The target is a putative transposase from Streptomyces, possibly a single domain of it: MRHIAAQQAGLLRGLLPAPVGQAPAHLASLFPTIVVESAARLPVPGITFWANHRWHIHVREDDSADERAFTVLHQLKHIIDHPIRRVTTAFSDADWDALAKHFACLALARELTAASA

The starting binder is a 121-residue nanobody: QVQLVESGGGMVQPGGSLRLSCAASGFFIIFYGMSWVRRAPGKGPEWVSVIYVIGDFTSYADSVEGRFTISRDNAKNTLYLQMNSLKPEDTALYYCARHPLSPDLWGPGYWGQGTQVTVSS

Co-folded model of the target and the binder:
């Protein structure tokens, strides 16, 4: 599972504009069924839900650009993996969450590694 | 633009083999579940096989299990269906389909034009 997540993260990192903090704005071109919006007074960094034939990702508007980008990428991985989570019980919720965090870290860490080179 | 282009169909005798290919463009297959769906003459669409975003998870219709193998090449953005021990009842138009990311996995979101497979003695 982690090998595919790393390939997915690497592909996204290559497609997203480097260090602009605009990752949520480009997500709609790659995933037209996903809508990202900022939400005031959100008690958690982000929530994801299905409505009106779209995945909605709401991110806490007071978080930094880097925190919002991480939240979007973390939630995106849950959306991507949602179909397979329904057909297997081999992995716990914690395993899926760890995978999503790993994916989000990899998608962001490539930017820092490129800058240091 | 999402496009799926199937190829590799043809006529084959019972017991023969074919390999179908599906070239994807406008999206990256590594992010999506992908399926083969077929439509036999006079019948509605039938799910043949699915491969999920994590490539070790595959499933097959009972009628093809053990004979067909779904695979993907994420670098080439291409989906495959290896069909062995073909039977006359496998005769159909075969479609490549991209699953929507929706929680409802009922039916594919996008599909190609299809490639015809004909198995006859």
């Amino acid at each position: 599972m982690r090998h595919i997540a790393a390939q997915q993260a690497g592909l996204l990192r290559g497609l997203l504009p480097a260090p602009v903090g605009q990752a949520p704005a480009h997500l709609a071109s790659l995933f037209p069924t996903i809508v990202v919006e900022s939400a005031a007074r959100l008690p958690v960094p982000g929530i994801t839900f299905w409505a009106n034939h779209r995945w909605h990702i709401h991110v806490r508007e007071d978080d930094s650009a880097d925190e919002r980008a991480f939240t979007v990428l973390h939630q995106l991985k849950h959306i991507i993996d949602h179909p397979i989570r329904r057909v297997t019980t081999a992995f716990s919720d914690a395993d899926w969450d760890a995978l999503a965090k790993h994916f989000a870290c990899l998608a962001l860490a490539r930017e820092l590694t490129a800058a240091s080179a | 633009q999402v496009q799926l282009v199937e190829s590799g169909g043809g006529m084959v005798q019972p017991g023969g083999s074919l390999r179908l290919s599906c070239a994807a463009s406008g999206f990256f297959i590594i992010f999506y579940g992908m399926s083969w769906v077929r439509r036999a003459p006079g019948k509605g669409p039938e799910w043949v096989s699915v491969i999920y975003v994590i490539g070790d998870f595959t499933s097959y219709a009972d009628s093809v299990e053990g004979r067909f193998t779904i695979s993907r090449d994420n670098a080439k953005n291409t989906l495959y269906l290896q069909m062995n021990s073909l039977k006359p009842e496998d005769t159909a138009l075969y479609y490549c389909a991209r699953h929507p990311l929706s929680p409802d996995l009922w039916g594919p979101g996008y599909w190609g034009q299809g490639t015809q497979v004909t198995v006859s003695s």

Residues are numbered sequentially along each chain, not by an antibody scheme. The target site is mostly helical and largely nonpolar. The binder's CDR1 loop meets target Gln8, Leu11, Leu15 and Phe31, CDR2 lies around target Ile84, and CDR3 reaches the target strand residues Trp50 and Trp55. Both chains have a Phe31, and all changes are in the binder. Every structure and outcome here is a computed prediction, untested by experiment.

## Variant 1

Leu101Tyr and Ser102Met alter CDR3, where Leu101 contacts target Phe31 and Ile79 and makes a backbone hydrogen bond to Trp55, and Ser102 touches target Trp50. With these changes, the binder likely ranks far below the starting design. No reliable binding pose emerges, perhaps because one or both larger side chains lack room.

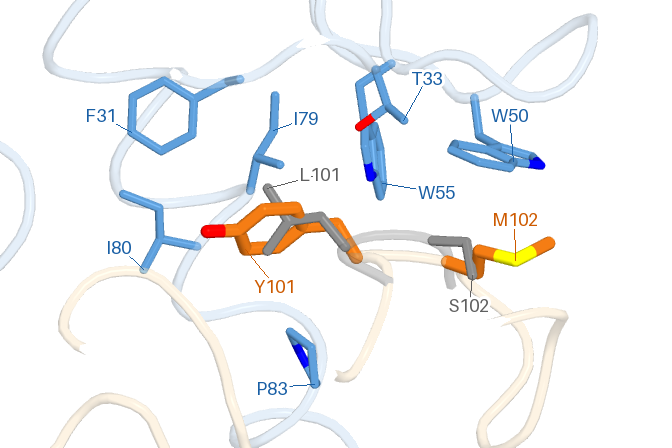
Leu101Tyr and Ser102Met, with old side chains in gray, new ones in orange and target residues, including Phe31, Trp50 and Trp55, in blue. In every panel, a dashed line is a polar contact in that particular model; the text follows the consensus of the predictions, so the two can differ.

## Variant 2

Val53Thr replaces a CDR2 residue resting on target Ile80, and Pro100Glu a CDR3 residue without persistent contact. The pair is predicted to render the binder more potent at binding the target, and is carried forward. Thr53 only grazes target Ile4, Gln8, Ile80, Asp81 and Ile84, and Glu100 gains no lasting contact. A hydroxyl may suit this partly polar spot, or losing proline may relax CDR3.

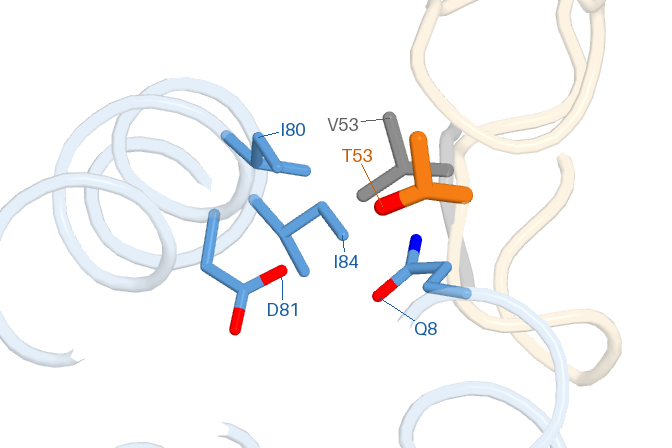
Val53Thr beside target Gln8, Ile80, Asp81 and Ile84.

## Variant 3

Tyr32Asp alters a CDR1 residue that brushes target Leu30 and Phe31, and Tyr52Arg a CDR2 residue lying against target Ile84 and Val87. The binder bearing both is expected to engage the target far less tightly than the best design so far. Its placement is uncertain, and charges plausibly suit these nonpolar surfaces poorly.

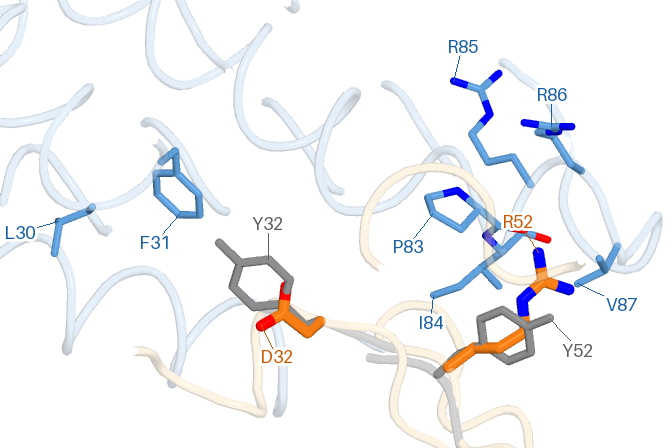
Tyr32Asp and Tyr52Arg, overlaid on the earlier pose, with target Leu30, Phe31, Ile84 and Val87.

## Variant 4

Phe31Ile is paired with Leu101Trp. Binder Phe31 contacts target Gln8, Leu11, Phe31 and Ile80, while Leu101 touches target Phe31 and makes backbone hydrogen bonds to Trp55 and His82. With these changes, the binder likely ranks far below the best design so far. No dependable pose is found although both replacements are hydrophobic, suggesting that shape matters.

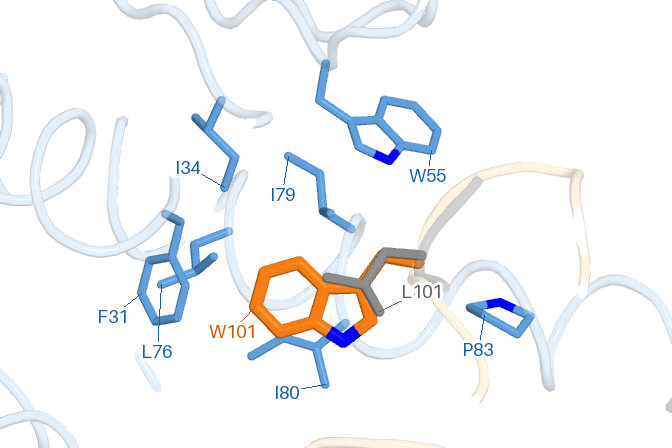
Leu101Trp among target Phe31, Trp55, Ile79 and Ile80.

## Variant 5

Ile54Asn replaces a CDR2 contact with target Met1, Ile84 and Trp96, while Gly107Asp affects a CDR3 position with no stable contact. Together they are predicted to render the binder neither more nor less potent at binding, and are not kept. Asn54 retains target Met1 and Ile84 but loses Trp96. Binder Thr53 settles against target Ile80, which may compensate, and Asp107 stays unengaged.

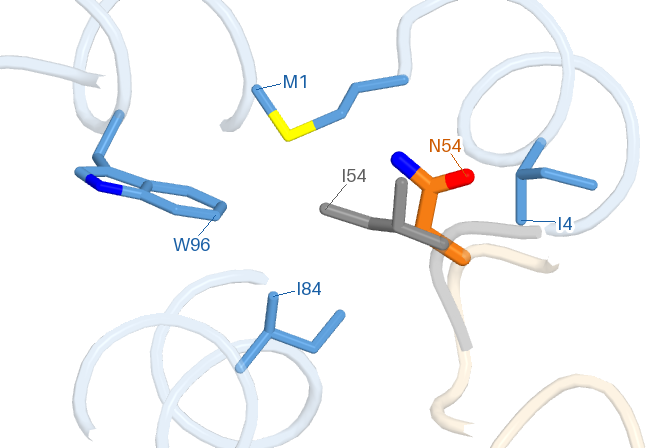
Ile54Asn with target Met1, Ile4, Ile84 and Trp96.

## Variant 6

Leu101Lys and Ser102Tyr replace the side chains resting on target Phe31 and Trp50, respectively. The binder bearing them is expected to engage the target far less tightly than the best design so far. It adopts no clear pose. Burying a charge or crowding target Trp50 could be responsible.

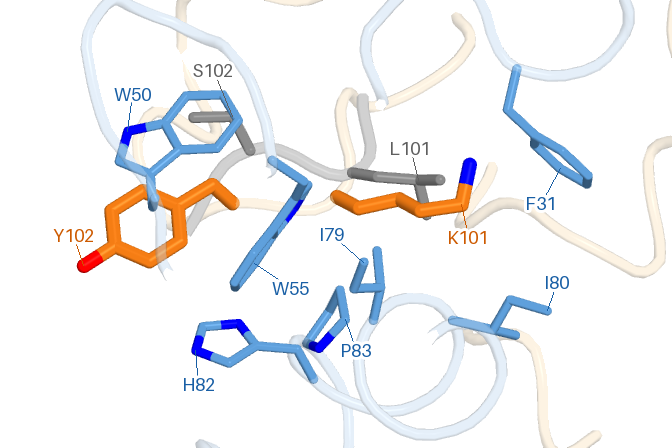
Leu101Lys and Ser102Tyr near target Phe31, Trp50 and Trp55.

## Variant 7

Phe28Met and Phe31His replace two CDR1 rings, the first on target Leu11 and Leu15, the second among target Gln8, Leu11, Phe31 and Ile80. With both, the binder likely ranks far below the best design so far. New contacts cannot be assigned with confidence, but histidine may be too polar for its mostly hydrophobic surroundings.

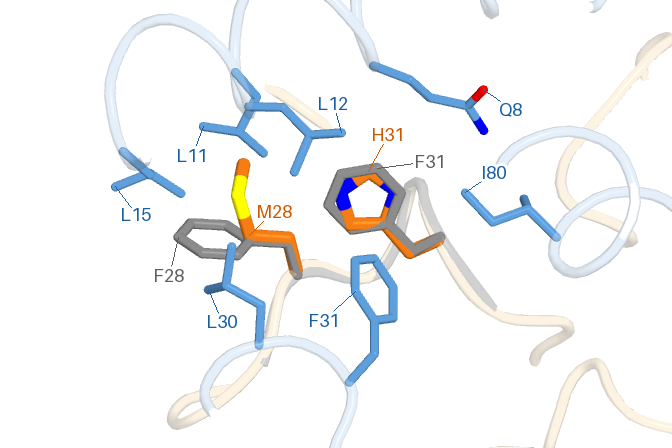
Phe28Met and Phe31His, overlaid on the earlier pose, with target Leu11, Leu15, Phe31 and Ile80.

## Variant 8

Phe28His alters the contact with target Leu11 and Leu15, and Ile54Leu that with target Met1, Ile84 and Trp96. The pair leaves predicted binding potency about the same and is not adopted. His28 keeps only target Leu11, while Leu54 adds target Ile4, so a loss and a gain may cancel.

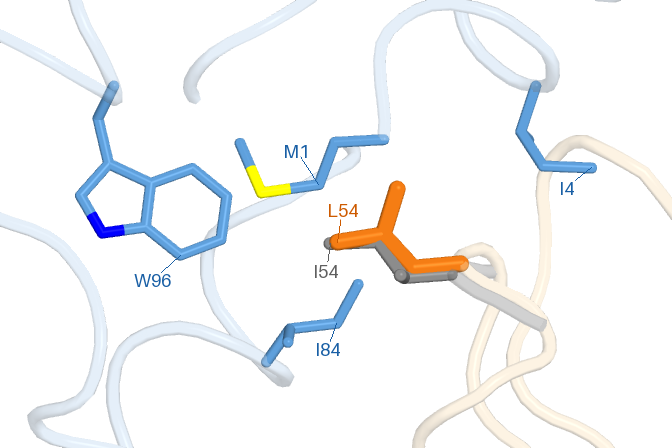
Ile54Leu against target Met1, Ile4, Ile84 and Trp96.

## Variant 9

Leu105Pro and Pro108Ile affect CDR3 residues that lack steady contacts in the best design so far. The binder bearing them is predicted to engage the target more tightly than that design, and both are kept. Pro105 now rests against target Arg86, while Ile108 remains unengaged. The gain could reflect this contact or a loop better shaped by the relocated proline.

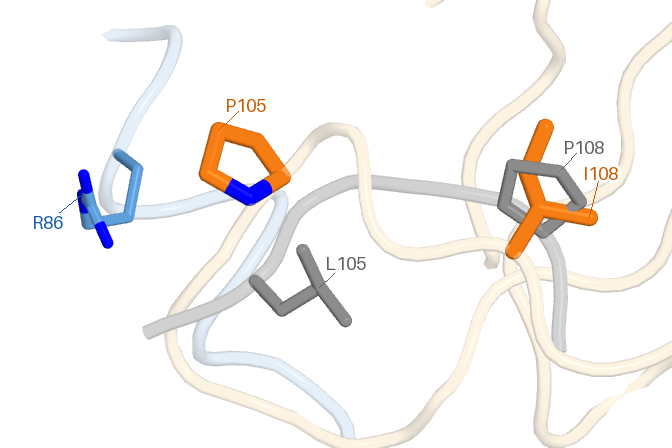
Leu105Pro and Pro108Ile with target Arg86, the old binder overlaid on the new pose.

## Variant 10

Tyr52Arg, Ile54Leu and Ser102Asp come together. Tyr52 contacts target Ile84 and Val87, Ile54 target Met1, Ile84 and Trp96, and Ser102 target Trp50. With all three, the binder likely ranks far below the best design so far. The contacts persist and do not explain the drop. Since Leu54 appears tolerated in variant 8, the new charges are the likelier cause.

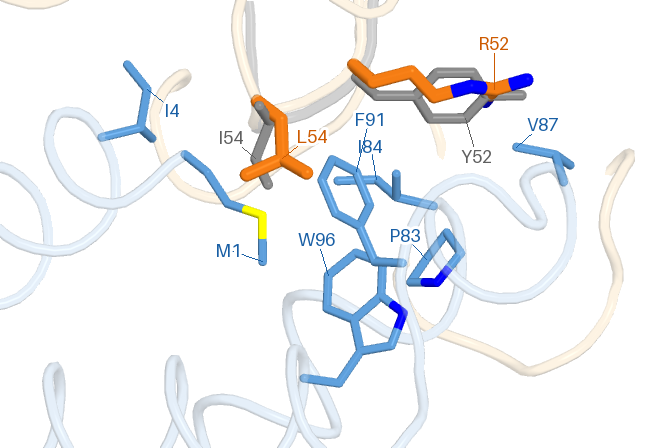
Tyr52Arg and Ile54Leu with target Met1, Ile84, Val87 and Trp96.

## Variant 11

Phe28Trp enlarges the ring on target Leu11 and Leu15, and Phe31Val removes the one touching target Gln8, Leu11, Phe31 and Ile80. They are predicted to render the binder far less potent at binding. Trp28 keeps both leucines, but Val31 reaches only target Ile80. That lost packing probably outweighs a new contact between binder Ile30 and target Ile4.

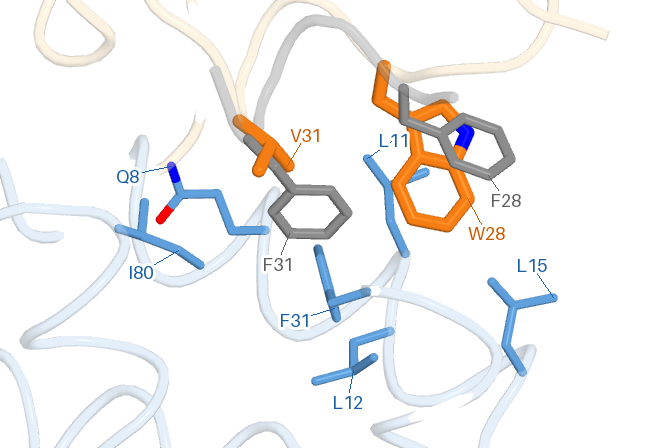
Phe28Trp and Phe31Val near target Leu11, Leu15, Phe31 and Ile80.

## Variant 12

Phe31Leu and Tyr52Val remove the rings beside target Ile80 and Ile84, respectively, and Asp104Trp replaces a CDR3 residue grazing target Arg86. The binder bearing them is expected to engage the target far less tightly than the best design so far. No convincing pose results, possibly because smaller aliphatic groups cannot cover the same surface.

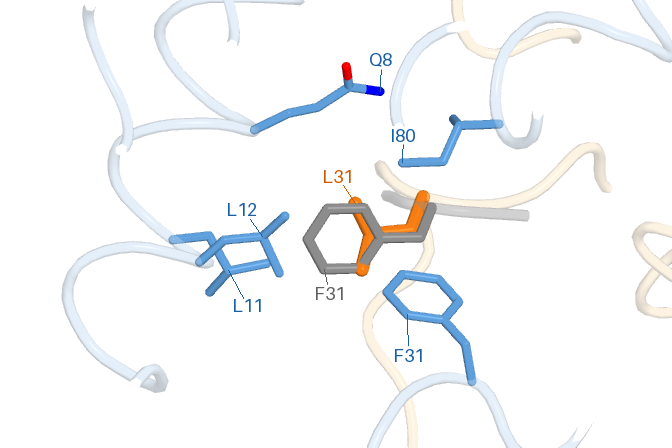
Phe31Leu among target Gln8, Leu11, Leu12, Phe31 and Ile80.

## Variant 13

Phe31Ile and Tyr32Trp alter two residues that touch target Phe31, and Glu100Phe one without lasting contact. With these changes, the binder likely ranks far below the best design so far. Its pose is unresolved. The result fits a need for phenylalanine at binder position 31, though the other changes may contribute.

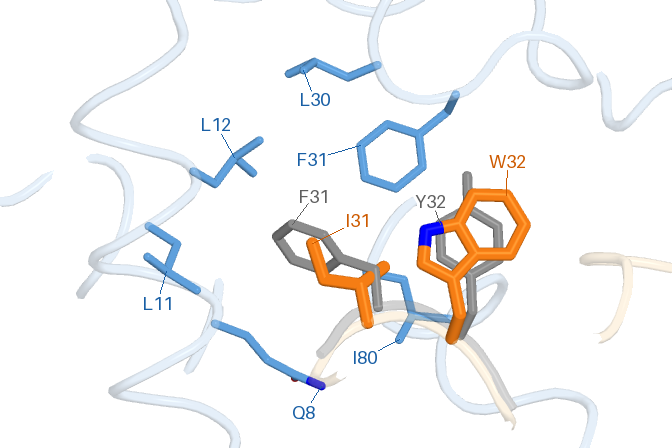
Phe31Ile and Tyr32Trp with target Leu11, Leu30, Phe31 and Ile80.

## Variant 14

Phe28Tyr, Ile54Leu and Gly107Asp are combined. Phe28 lies on target Leu11 and Leu15, Ile54 on target Met1, Ile84 and Trp96, and Gly107 has no stable partner. The changes are predicted to render the binder more potent at binding, and all are carried forward. Tyr28 adds target Leu30, Leu54 adds target Ile4, and Asp107 stays unengaged. Broader nonpolar packing may explain the gain, but no single change can be credited.

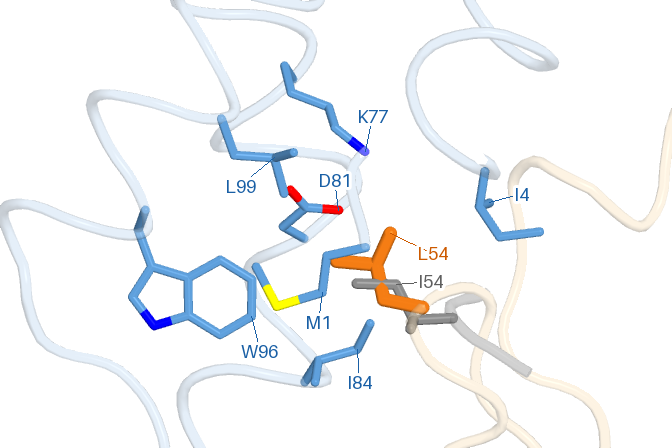
Ile54Leu surrounded by target Met1, Ile4, Ile84 and Trp96.

## Variant 15

Tyr28Pro removes the ring on target Leu11, Leu15 and Leu30, and Phe57Tyr modifies the CDR2 ring on target Ile84, Thr88 and Phe91. The binder bearing both is expected to engage the target less tightly than the best design so far. Tyr57 keeps its partners, whereas Pro28 merely brushes target Leu11, making lost CDR1 packing the likelier reason.

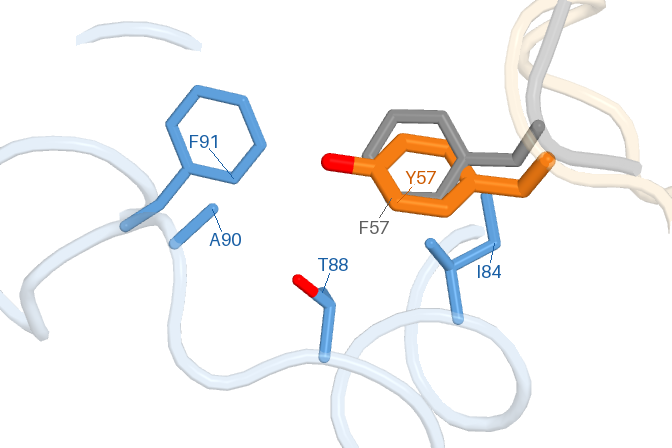
Phe57Tyr beside target Ile84, Thr88 and Phe91.

## Variant 16

Gly33Ala and Ile108Leu affect positions without persistent contacts, while Thr53Val reverts a residue lightly touching target Ile4, Gln8, Asp81 and Ile84. With these changes, the binder likely ranks below the best design so far. Val53 also touches only lightly, trading target Ile84 for Ile80, and the other two gain no contacts. The contacts explain little, although a preference for threonine would agree with variant 2.

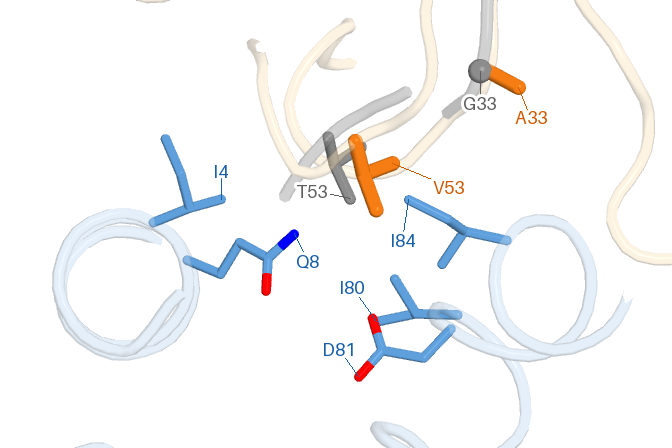
Thr53Val and Gly33Ala with target Gln8, Ile80, Asp81 and Ile84.

## Variant 17

Phe31Ile replaces the ring now contacting target Gln8, Leu11, Leu12, Phe31 and Ile80, and Pro103Trp a CDR3 residue on target Trp50 and Trp55. The pair is predicted to render the binder far less potent at binding. Ile31 loses both leucines. Trp103 adds packing with target His82 and backbone hydrogen bonds to His82 and Arg86, while binder Ile30 and Pro105 gain target Ile4 and Pro83, respectively. These additions apparently cannot offset the missing ring, or the tryptophan carries its own cost.

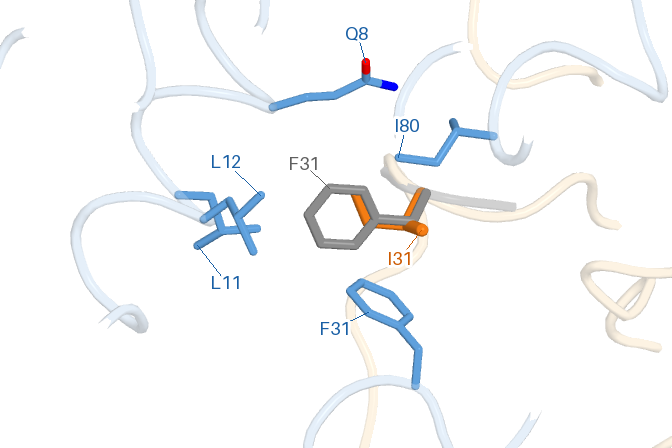
Phe31Ile among target Gln8, Leu11, Leu12, Phe31 and Ile80.

## Variant 18

Leu54Trp enlarges the residue on target Met1, Ile4, Ile84 and Trp96, and Phe57Gln removes the ring on target Ile84, Thr88 and Phe91. The binder bearing them is expected to engage the target about as tightly as the best design so far, which is retained. Trp54 adds target Phe91, Gln57 keeps only target Ile84, and binder Tyr52 loses target Pro83. The tryptophan may make up for the lost packing.

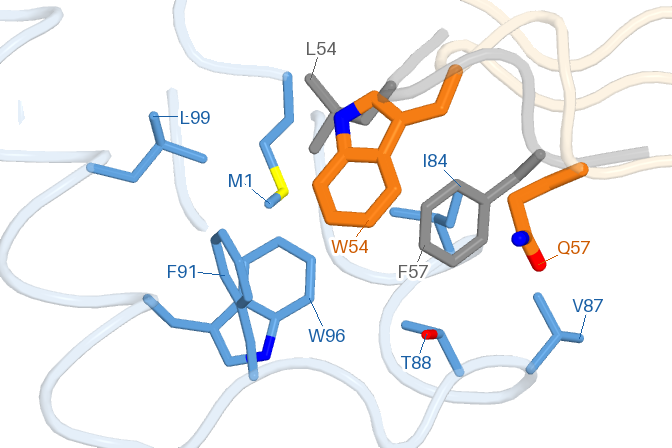
Leu54Trp and Phe57Gln with target Met1, Ile84, Thr88, Phe91 and Trp96.

## The resulting design

The overall best is variant 14, carrying Phe28Tyr, Val53Thr, Ile54Leu, Pro100Glu, Leu105Pro, Gly107Asp and Pro108Ile. Its predicted binding is far better than that of the starting design, and its interface is modelled with moderate confidence.

Its sequence is: QVQLVESGGGMVQPGGSLRLSCAASGFYIIFYGMSWVRRAPGKGPEWVSVIYTLGDFTSYADSVEGRFTISRDNAKNTLYLQMNSLKPEDTALYYCARHELSPDPWDIGYWGQGTQVTVSS

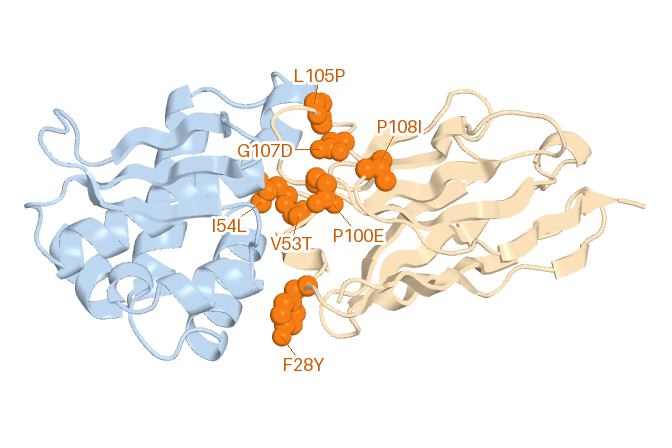
The final complex, with the target in pale blue, the binder in pale orange and side chains that differ from the start as orange spheres.

The predictions favor a binder that covers this site with closely fitting, uncharged side chains. In CDR1, that means phenylalanine at position 31, against target Leu11, Leu12, Phe31 and Ile80. Every variant replacing it fares far worse, though always alongside other changes. Position 28 suits a ring such as tyrosine across target Leu11, Leu15 and Leu30, and binder Ile30 supplies a backbone hydrogen bond to target Gln8.

In CDR2, the favored Tyr52, Leu54 and Phe57 surround target Ile84, with a small polar Thr53 alongside, and positions 54 and 57 appear comparatively tolerant. In CDR3, the predictions favor Leu101, Ser102 and Pro103 against the target's aromatic Phe31, Trp50 and Trp55, and Pro105 by target Arg86.

They disfavor variants that put charge at binder positions 32, 52, 101 or 102, extra bulk at 101 and 102, or proline at 28. The added charges that are retained, Glu100 and Asp107, both lie outside the contact surface.